The target is a NUDIX hydrolase from Brevibacillus, possibly one domain of the full protein. Its site is a patch of strands and loops that combines charged side chains, hydrophobic ones and exposed backbone.

Target sequence: MELLHVNVAYVLLYDPDADKVLMVQNEEHWSLPGGKREAGELLCDAAKREAMEETGLSVQVGQIVHVSEKVIGREFATFVTFMGEIVGGELGTTDSEIQASGKALPKQKS

Starting binder, a nanobody numbered sequentially along its chain: QVQLVESGGGLVQVGGSLRLSCVVSGSSFKYAILGWYRQAPGKRREMVADITGSDITDYAGSVKGRFTISRDNAKKTSYLQMNNVKPEDTGVYYCRLLNSVSYWGQGTQVTVSS

Computed backbone of the complex, before any changes:
Amino acid sequence: MELLHVNVAYVLLYDPDADKVLMVQNEEHWSLPGGKREAGELLCDAAKREAMEETGLSVQVGQIVHVSEKVIGREFATFVTFMGEIVGGELGTTDSEIQASGKALPKQKS
Amino acid sequence: QVQLVESGGGLVQVGGSLRLSCVVSGSSFKYAILGWYRQAPGKRREMVADITGSDITDYAGSVKGRFTISRDNAKKTSYLQMNNVKPEDTGVYYCRLLNSVSYWGQGTQVTVSS
Repeated sequence: MELLHVNVAYVLLYDPDADKVLMVQNEEHWSLPGGKREAGELLCDAAKREAMEETGLSVQVGQIVHVSEKVIGREFATFVTFMGEIVGGELGTTDSEIQASGKALPKQKS
Repeated sequence: QVQLVESGGGLVQVGGSLRLSCVVSGSSFKYAILGWYRQAPGKRREMVADITGSDITDYAGSVKGRFTISRDNAKKTSYLQMNNVKPEDTGVYYCRLLNSVSYWGQGTQVTVSS
């Protein structure tokens, strides 16, 4: 049985003053801004588009900082997280199911 | 031009209460993340509380249960209600508005005395 391959792009937008990353809330669930890549789209462009759609912010994406894979149902999903920088826009959303918020980053071992 | 004007600081006795206000002008307010930060002498500025445009709040552990952040979108105002204050709450309190960039107020002094 053949799995459908999907690619998901996220962007990590860090606020050093709060020591938090910008998250979006879909009902009760928090995630980084992001979503599935559309046909003909590079992952970096998907990250920028999803950030604008979900937060109202224009972002520039830099290096990939995390990659993971998971089989979800009949999908083989690859998740790619880019480091991002806010370059414009205003916080707001056209997606009534998603709201922008800041969250504290957990401390990491070096 | 964006302006944030804090008020309500001053001297308060240990265990007392104080309410800080921050009036914002010149910026989109509704979806901005509003915050209160403080800086004690010799320390770095630290987050105290923040609130999203959908009224989701977060607090520093040291103030949780004692302080409450709120917002009034009609008045473009952020509030910090400080209850049961302690000596370690002494410092300069800054209002923050976060959109694509951060805007900061000039700060208001809070001094907790015994």

All structures and effects described here are computed predictions and may not reflect real binding.

The first mutant is T52N, in CDR2, where the binder's threonine rests against target S101. The prediction is a gain in affinity. N52 hydrogen-bonds to the backbone of target A100, probably because its amide reaches farther than the threonine hydroxyl. T52N becomes the current lead.

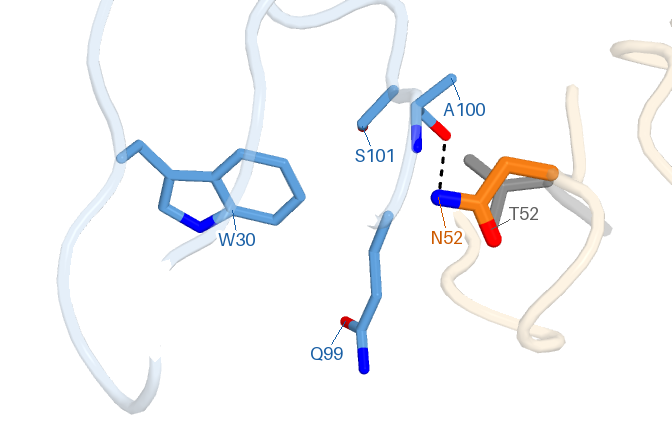
T52N beside target Q99, A100 and S101, with the old side chain gray, the new one orange and target residues blue. The close-ups each come from a single predicted structure, whose polar contacts are dashed; a bond that most other predictions lack is treated as absent in the text.

In S28Y/Y31T/S100Y, CDR1 residues S28 and Y31 start out grazing target E90 and lying against L91 and G92, respectively. S100, in CDR3, touches target G88 and hydrogen-bonds to the G89 backbone. Predicted binding trails the current lead badly. Y28 finds no steady partner, T31 bonds to the L91 backbone, and Y100 covers G88 and G89 without the serine's bond. These modest changes do not explain so large a loss.

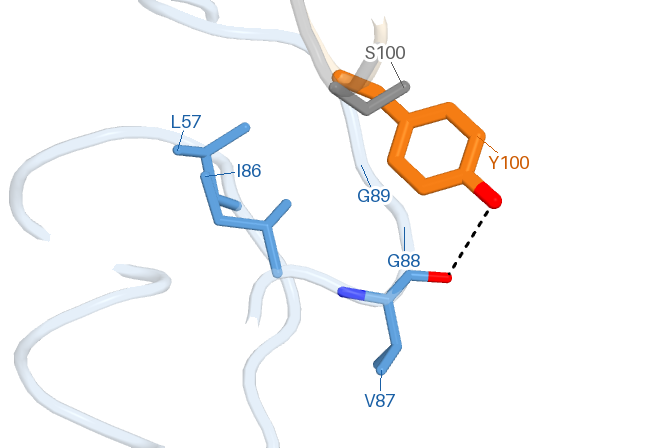
S100Y near target I86, G88 and G89.

N52S/D58T/S100I replaces the binder residues that bond to the target's A100 backbone, K20 and G89 backbone; D58, in CDR2, makes its link as a salt bridge. The combination is predicted to be strongly detrimental. No reliable binding geometry emerges, perhaps because several polar links are disturbed at once.

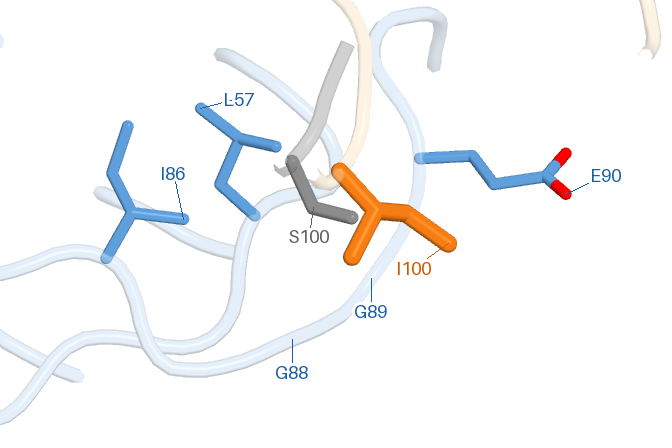
S100I, laid onto the earlier pose, near target G88, G89 and E90.

I56Y/D58G/S100Y changes I56, a CDR2 residue leaning on target W30, along with the K20 partner D58 and the G89 partner S100. The edits likely make a tighter binder. Y56 keeps W30, adds S101 and hydrogen-bonds to K103, while G58 only skims K20 and Y100 lies over G88 and G89. Binder N52 also gains a bond to target Q99, and S28 settles against E90. Tyrosine's ring and hydroxyl plausibly suit the W30 and K103 pair, though no edit is isolated here. This is now the current lead.

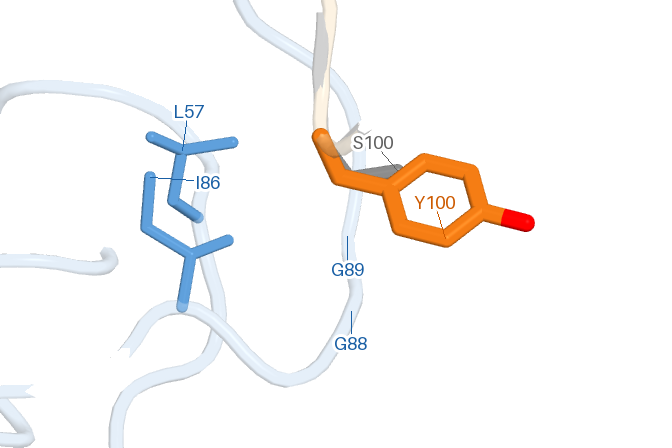
S100Y with target L57, I86, G88 and G89.

S28G/Y31W/Y56F alters the binder's hydrogen bond to target E90, its ring against L91 and G92, and its tyrosine spanning W30, S101 and K103. This mutant may well bind far less tightly than the current lead. Its placement is uncertain. Lost hydroxyls at 28 and 56, or extra bulk at 31, could be responsible.

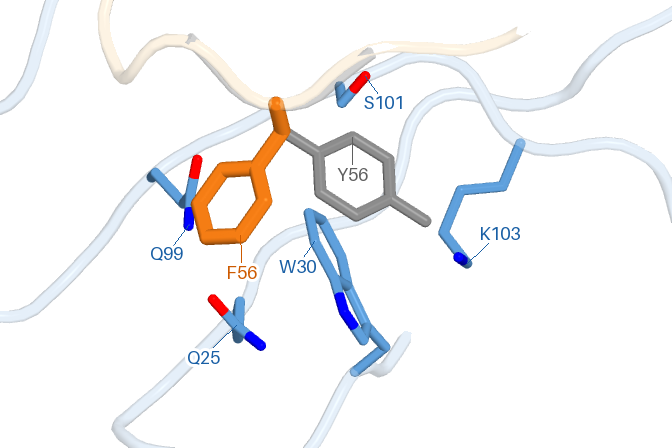
Y56F, superimposed on the earlier pose, beside target W30, S101 and K103.

Y31N alone exchanges the ring against target L91 and G92 for a small amide. Predicted binding is about preserved. N31 touches only G92, and binder N52 loses its Q99 bond while Y56 leaves S101. The ring at 31 appears dispensable, but the current lead stays.

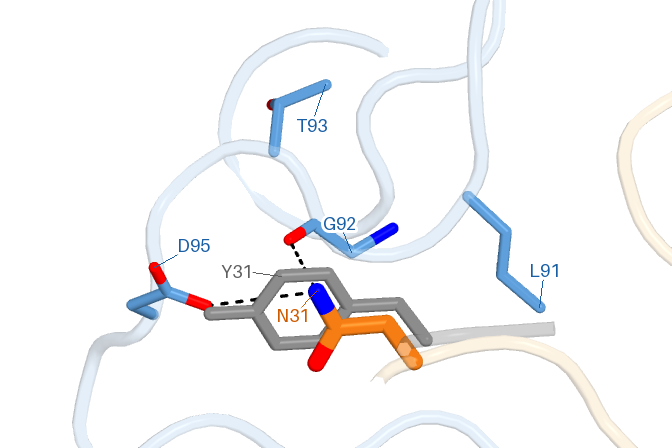
Y31N next to target L91 and G92.

S28T/Y31G/Y56E revisits the binder's contacts with target E90, with L91 and G92, and with W30, S101 and K103. The model predicts a large loss in affinity and cannot place the binder with confidence. Glutamate might pair with K103, but offers W30 no ring, and glycine may loosen CDR1.

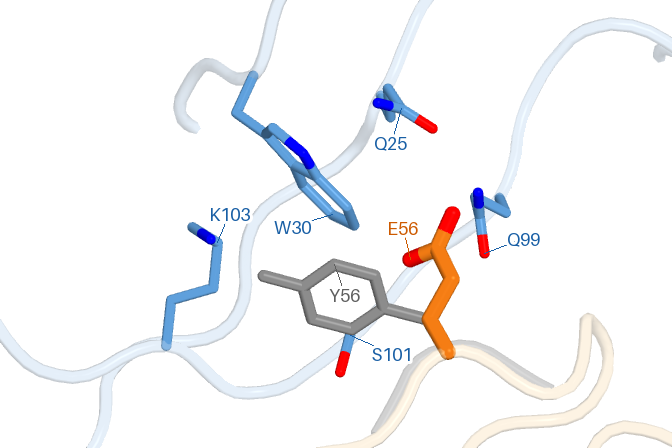
Y56E, placed on the earlier pose, near target W30, S101 and K103.

N52K replaces the asparagine that bonds to target Q99 and the A100 backbone and touches S101. Expected binding falls far behind the current lead. No dependable pose is found. Lysine is probably too long for this spot, and it brings positive charge near target K20 and K103.

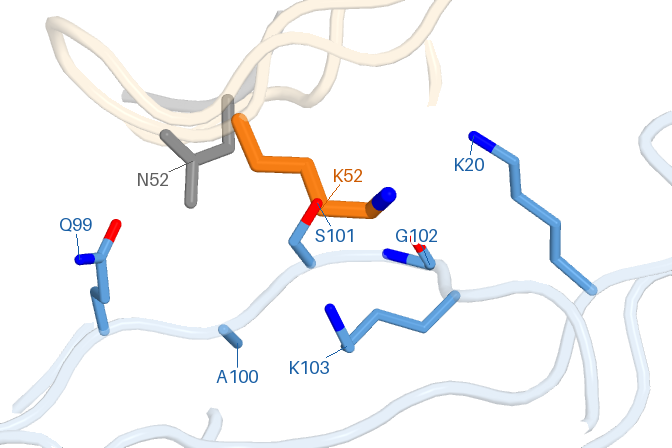
N52K, laid onto the earlier pose, among target K20, Q99, A100, S101 and K103.

Y31E/D50S/R96V edits the ring against target L91 and G92, the CDR2 aspartate paired with K20, and the CDR3 arginine paired with D15 and D17. For predicted binding, this is severely detrimental. The complex is poorly defined. Since position 31 has tolerated losing its ring, the missing salt bridges are the likelier cause, although a new negative charge there may contribute.

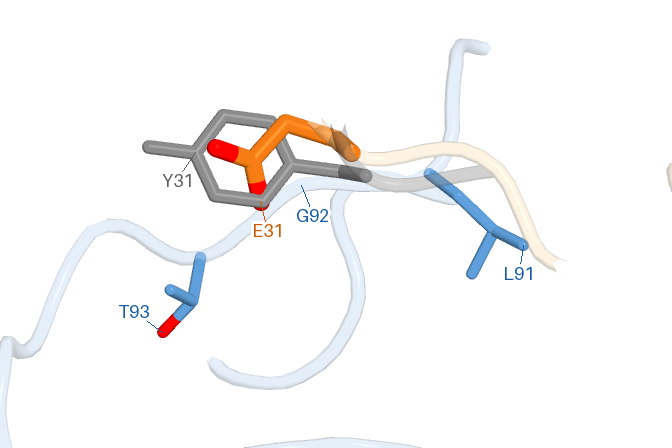
Y31E, superimposed on the earlier pose, beside target L91 and G92.

N52T/G58D/Y100S restores starting residues where the binder now engages target Q99 to S101, skims K20, and covers G88 and G89. The result is likely a looser binder than the current lead. D58 regains its salt bridge and S100 its G89 bond, but T52 merely touches S101, and Y56 loses S101 and its bond to K103. Given the earlier single edit, giving up N52 is a plausible cause; it may also help position Y56.

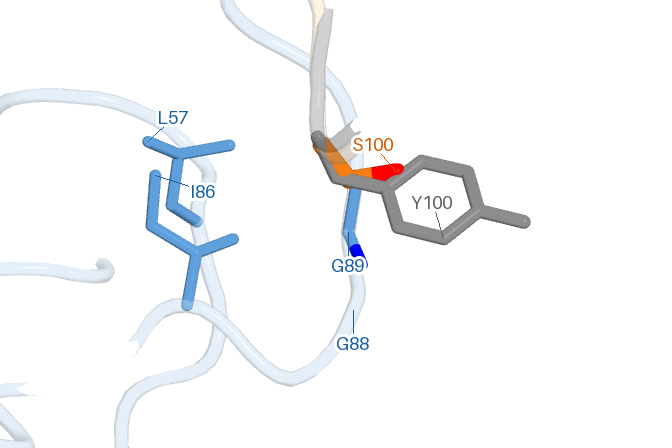
Y100S near target I86, G88 and G89.

I33F/N52H/R96T changes I33, a CDR1 residue lying against target L91 and S101, plus the binder's partners for Q99 and A100 and for D15 and D17. The mutant may well bind much more weakly. No convincing arrangement is predicted. Rings at 33 and 52 could crowd the interface, and threonine cannot supply arginine's charge.

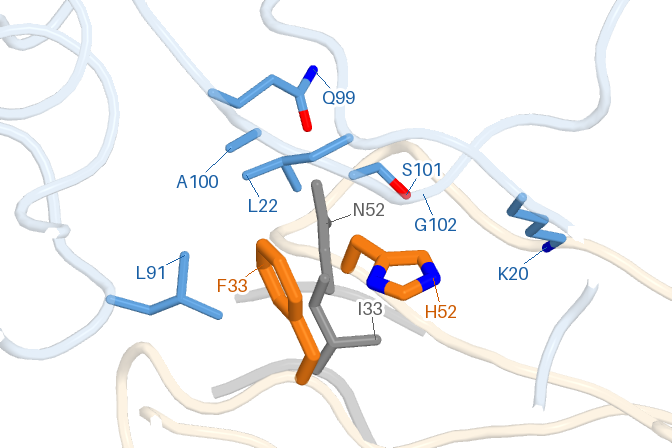
I33F and N52H, placed on the earlier pose, near target L22, L91, A100 and S101.

S28H/S54D/Y56F edits the serine bonded to target E90, a CDR2 serine touching Q99, and the tyrosine at W30, S101 and K103. Predicted binding is sharply diminished. The pose is unresolved. Both mutants containing Y56F fare poorly, which fits a role for the hydroxyl, but each carries other edits.

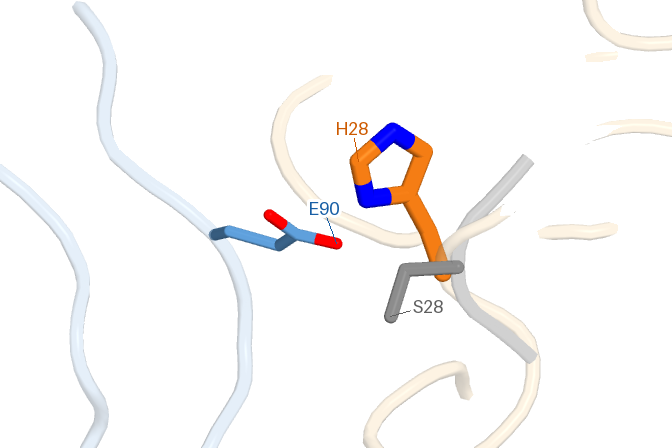
S28H, laid onto the earlier pose, beside target E90.

Y31N/G53N/Y100S changes the ring at target L91 and G92, a CDR2 glycine with no stable target contact, and the ring over G88 and G89. A gain in affinity is predicted. N31 touches L91 and G92 and bonds to the L91 backbone, S100 recovers its G89 bond, and binder S28 lets go of E90. N53 still has no steady partner. Small polar groups seem to suit this loop's exposed backbone, but Y31N alone was neutral and an indirect effect of N53 is possible. All three edits join the current lead.

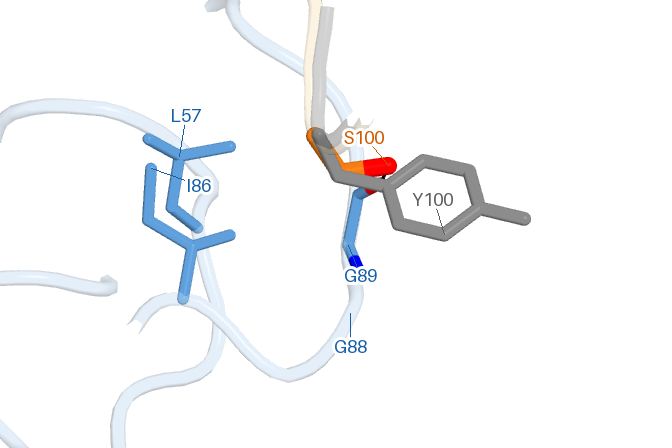
Y100S with target L57, I86, G88 and G89.

I33T/Y56T/R96G shrinks the binder side chains facing target L91 and S101, W30 and K103, and D15 and D17. Modelled binding lags far behind the current lead. The binder has no well-defined position, plausibly because hydrophobic surface and charge pairing vanish together.

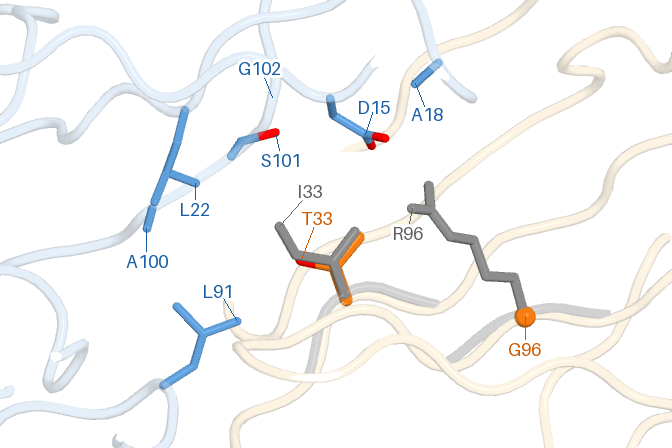
I33T and R96G, superimposed on the earlier pose, near target D15, L22, L91 and S101.

I33L/R96L/L98N again changes the binder's contacts with target L91 and S101 and with D15 and D17, plus a CDR3 leucine that brushes D15 and L91. The edits are predicted to be highly detrimental. No trustworthy pose results. Every mutant lacking R96 has behaved this way, suggesting that its charge matters, though it is never edited alone.

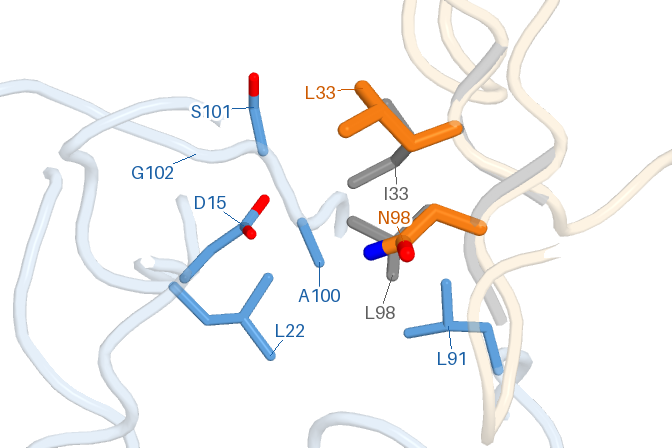
I33L and L98N, placed on the earlier pose, near target D15, L22 and L91.

Y56I returns the tyrosine at target W30, S101 and K103 to its starting residue. It likely makes a looser binder than the current lead. I56 touches W30 and Q99 but cannot bond to K103. Binder N31 and N52 also lose their bonds to the target backbone, and I33 leaves S101. This isolated edit supports tyrosine here, perhaps as a brace for the wider interface.

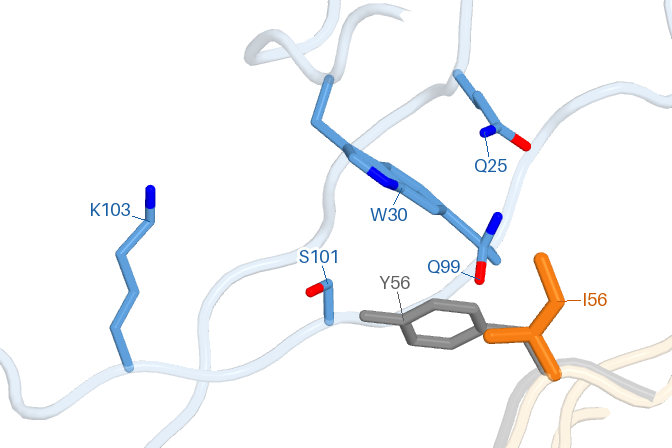
Y56I beside target W30, Q99, S101 and K103.

S28N edits a serine that now just grazes target E90. The mutant may well bind about as tightly as the current lead. N28 brushes E90 and L91, and binder N31 loses its L91 backbone bond. Position 28 appears peripheral, and the edit is not kept.

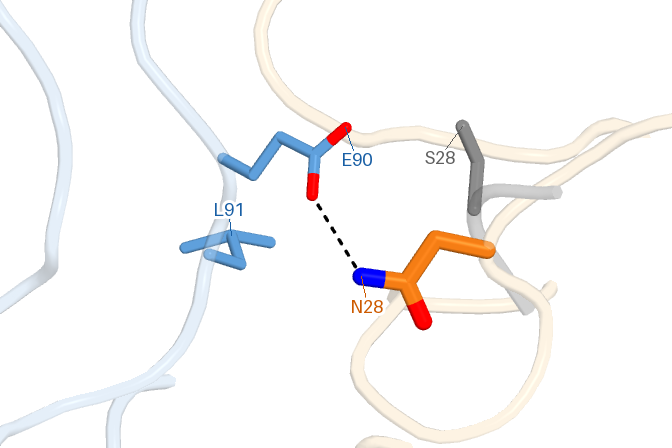
S28N near target E90 and L91.

D50T/L98R/S100V replaces the binder's salt bridge to target K20, its light contact with D15 and L91, and its bond to the G89 backbone. Predicted binding is greatly diminished. The binder adopts a different pose: R98 pairs with E90 and bonds to the G89 backbone, V100 sits against D15 and L22, and T50 has no steady partner. The new contacts apparently cannot compensate for leaving the original arrangement.

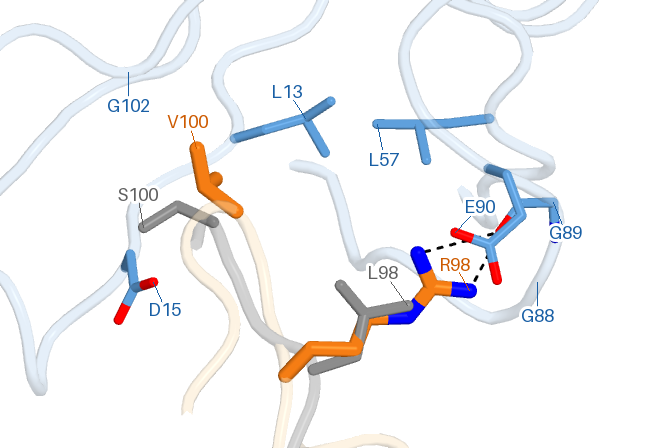
S100V and L98R, with the old binder laid onto the new pose, near target D15, G88, G89 and E90.

The best design overall is Y31N/T52N/G53N/I56Y/D58G, with a confidently modelled interface and far better predicted binding than the start.

Final sequence: QVQLVESGGGLVQVGGSLRLSCVVSGSSFKNAILGWYRQAPGKRREMVADINNSDYTGYAGSVKGRFTISRDNAKKTSYLQMNNVKPEDTGVYYCRLLNSVSYWGQGTQVTVSS

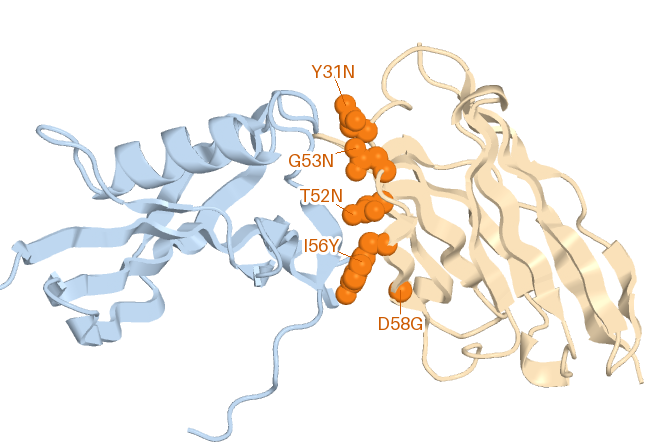
The whole final complex, with the target pale blue, the binder pale orange and side chains that differ from the start as orange spheres.

The predictions favor a binder with asparagine at 52, bonding to target Q99 and the A100 backbone, and tyrosine at 56, lying against W30 and bonding to K103. These have the clearest support from single edits. Along the target's G88 to G92 stretch, they favor small polar residues that can bond to backbone, namely N31, N99 and S100, though tyrosine is tolerated at 31 and 100.

They also favor keeping complementary charges, D50 for target K20 and R96 for D15 and D17, and keeping I33 against L91 and S101, although this evidence comes from combined edits. Framework residues Y37, R45 and W104 surround target D17 but are untested. The salt bridge from 58 appears expendable, and the contacts show no clear role for N53. The changes to avoid are lysine at 52, loss of the tyrosine at 56, and removal of the charges at 50 and 96.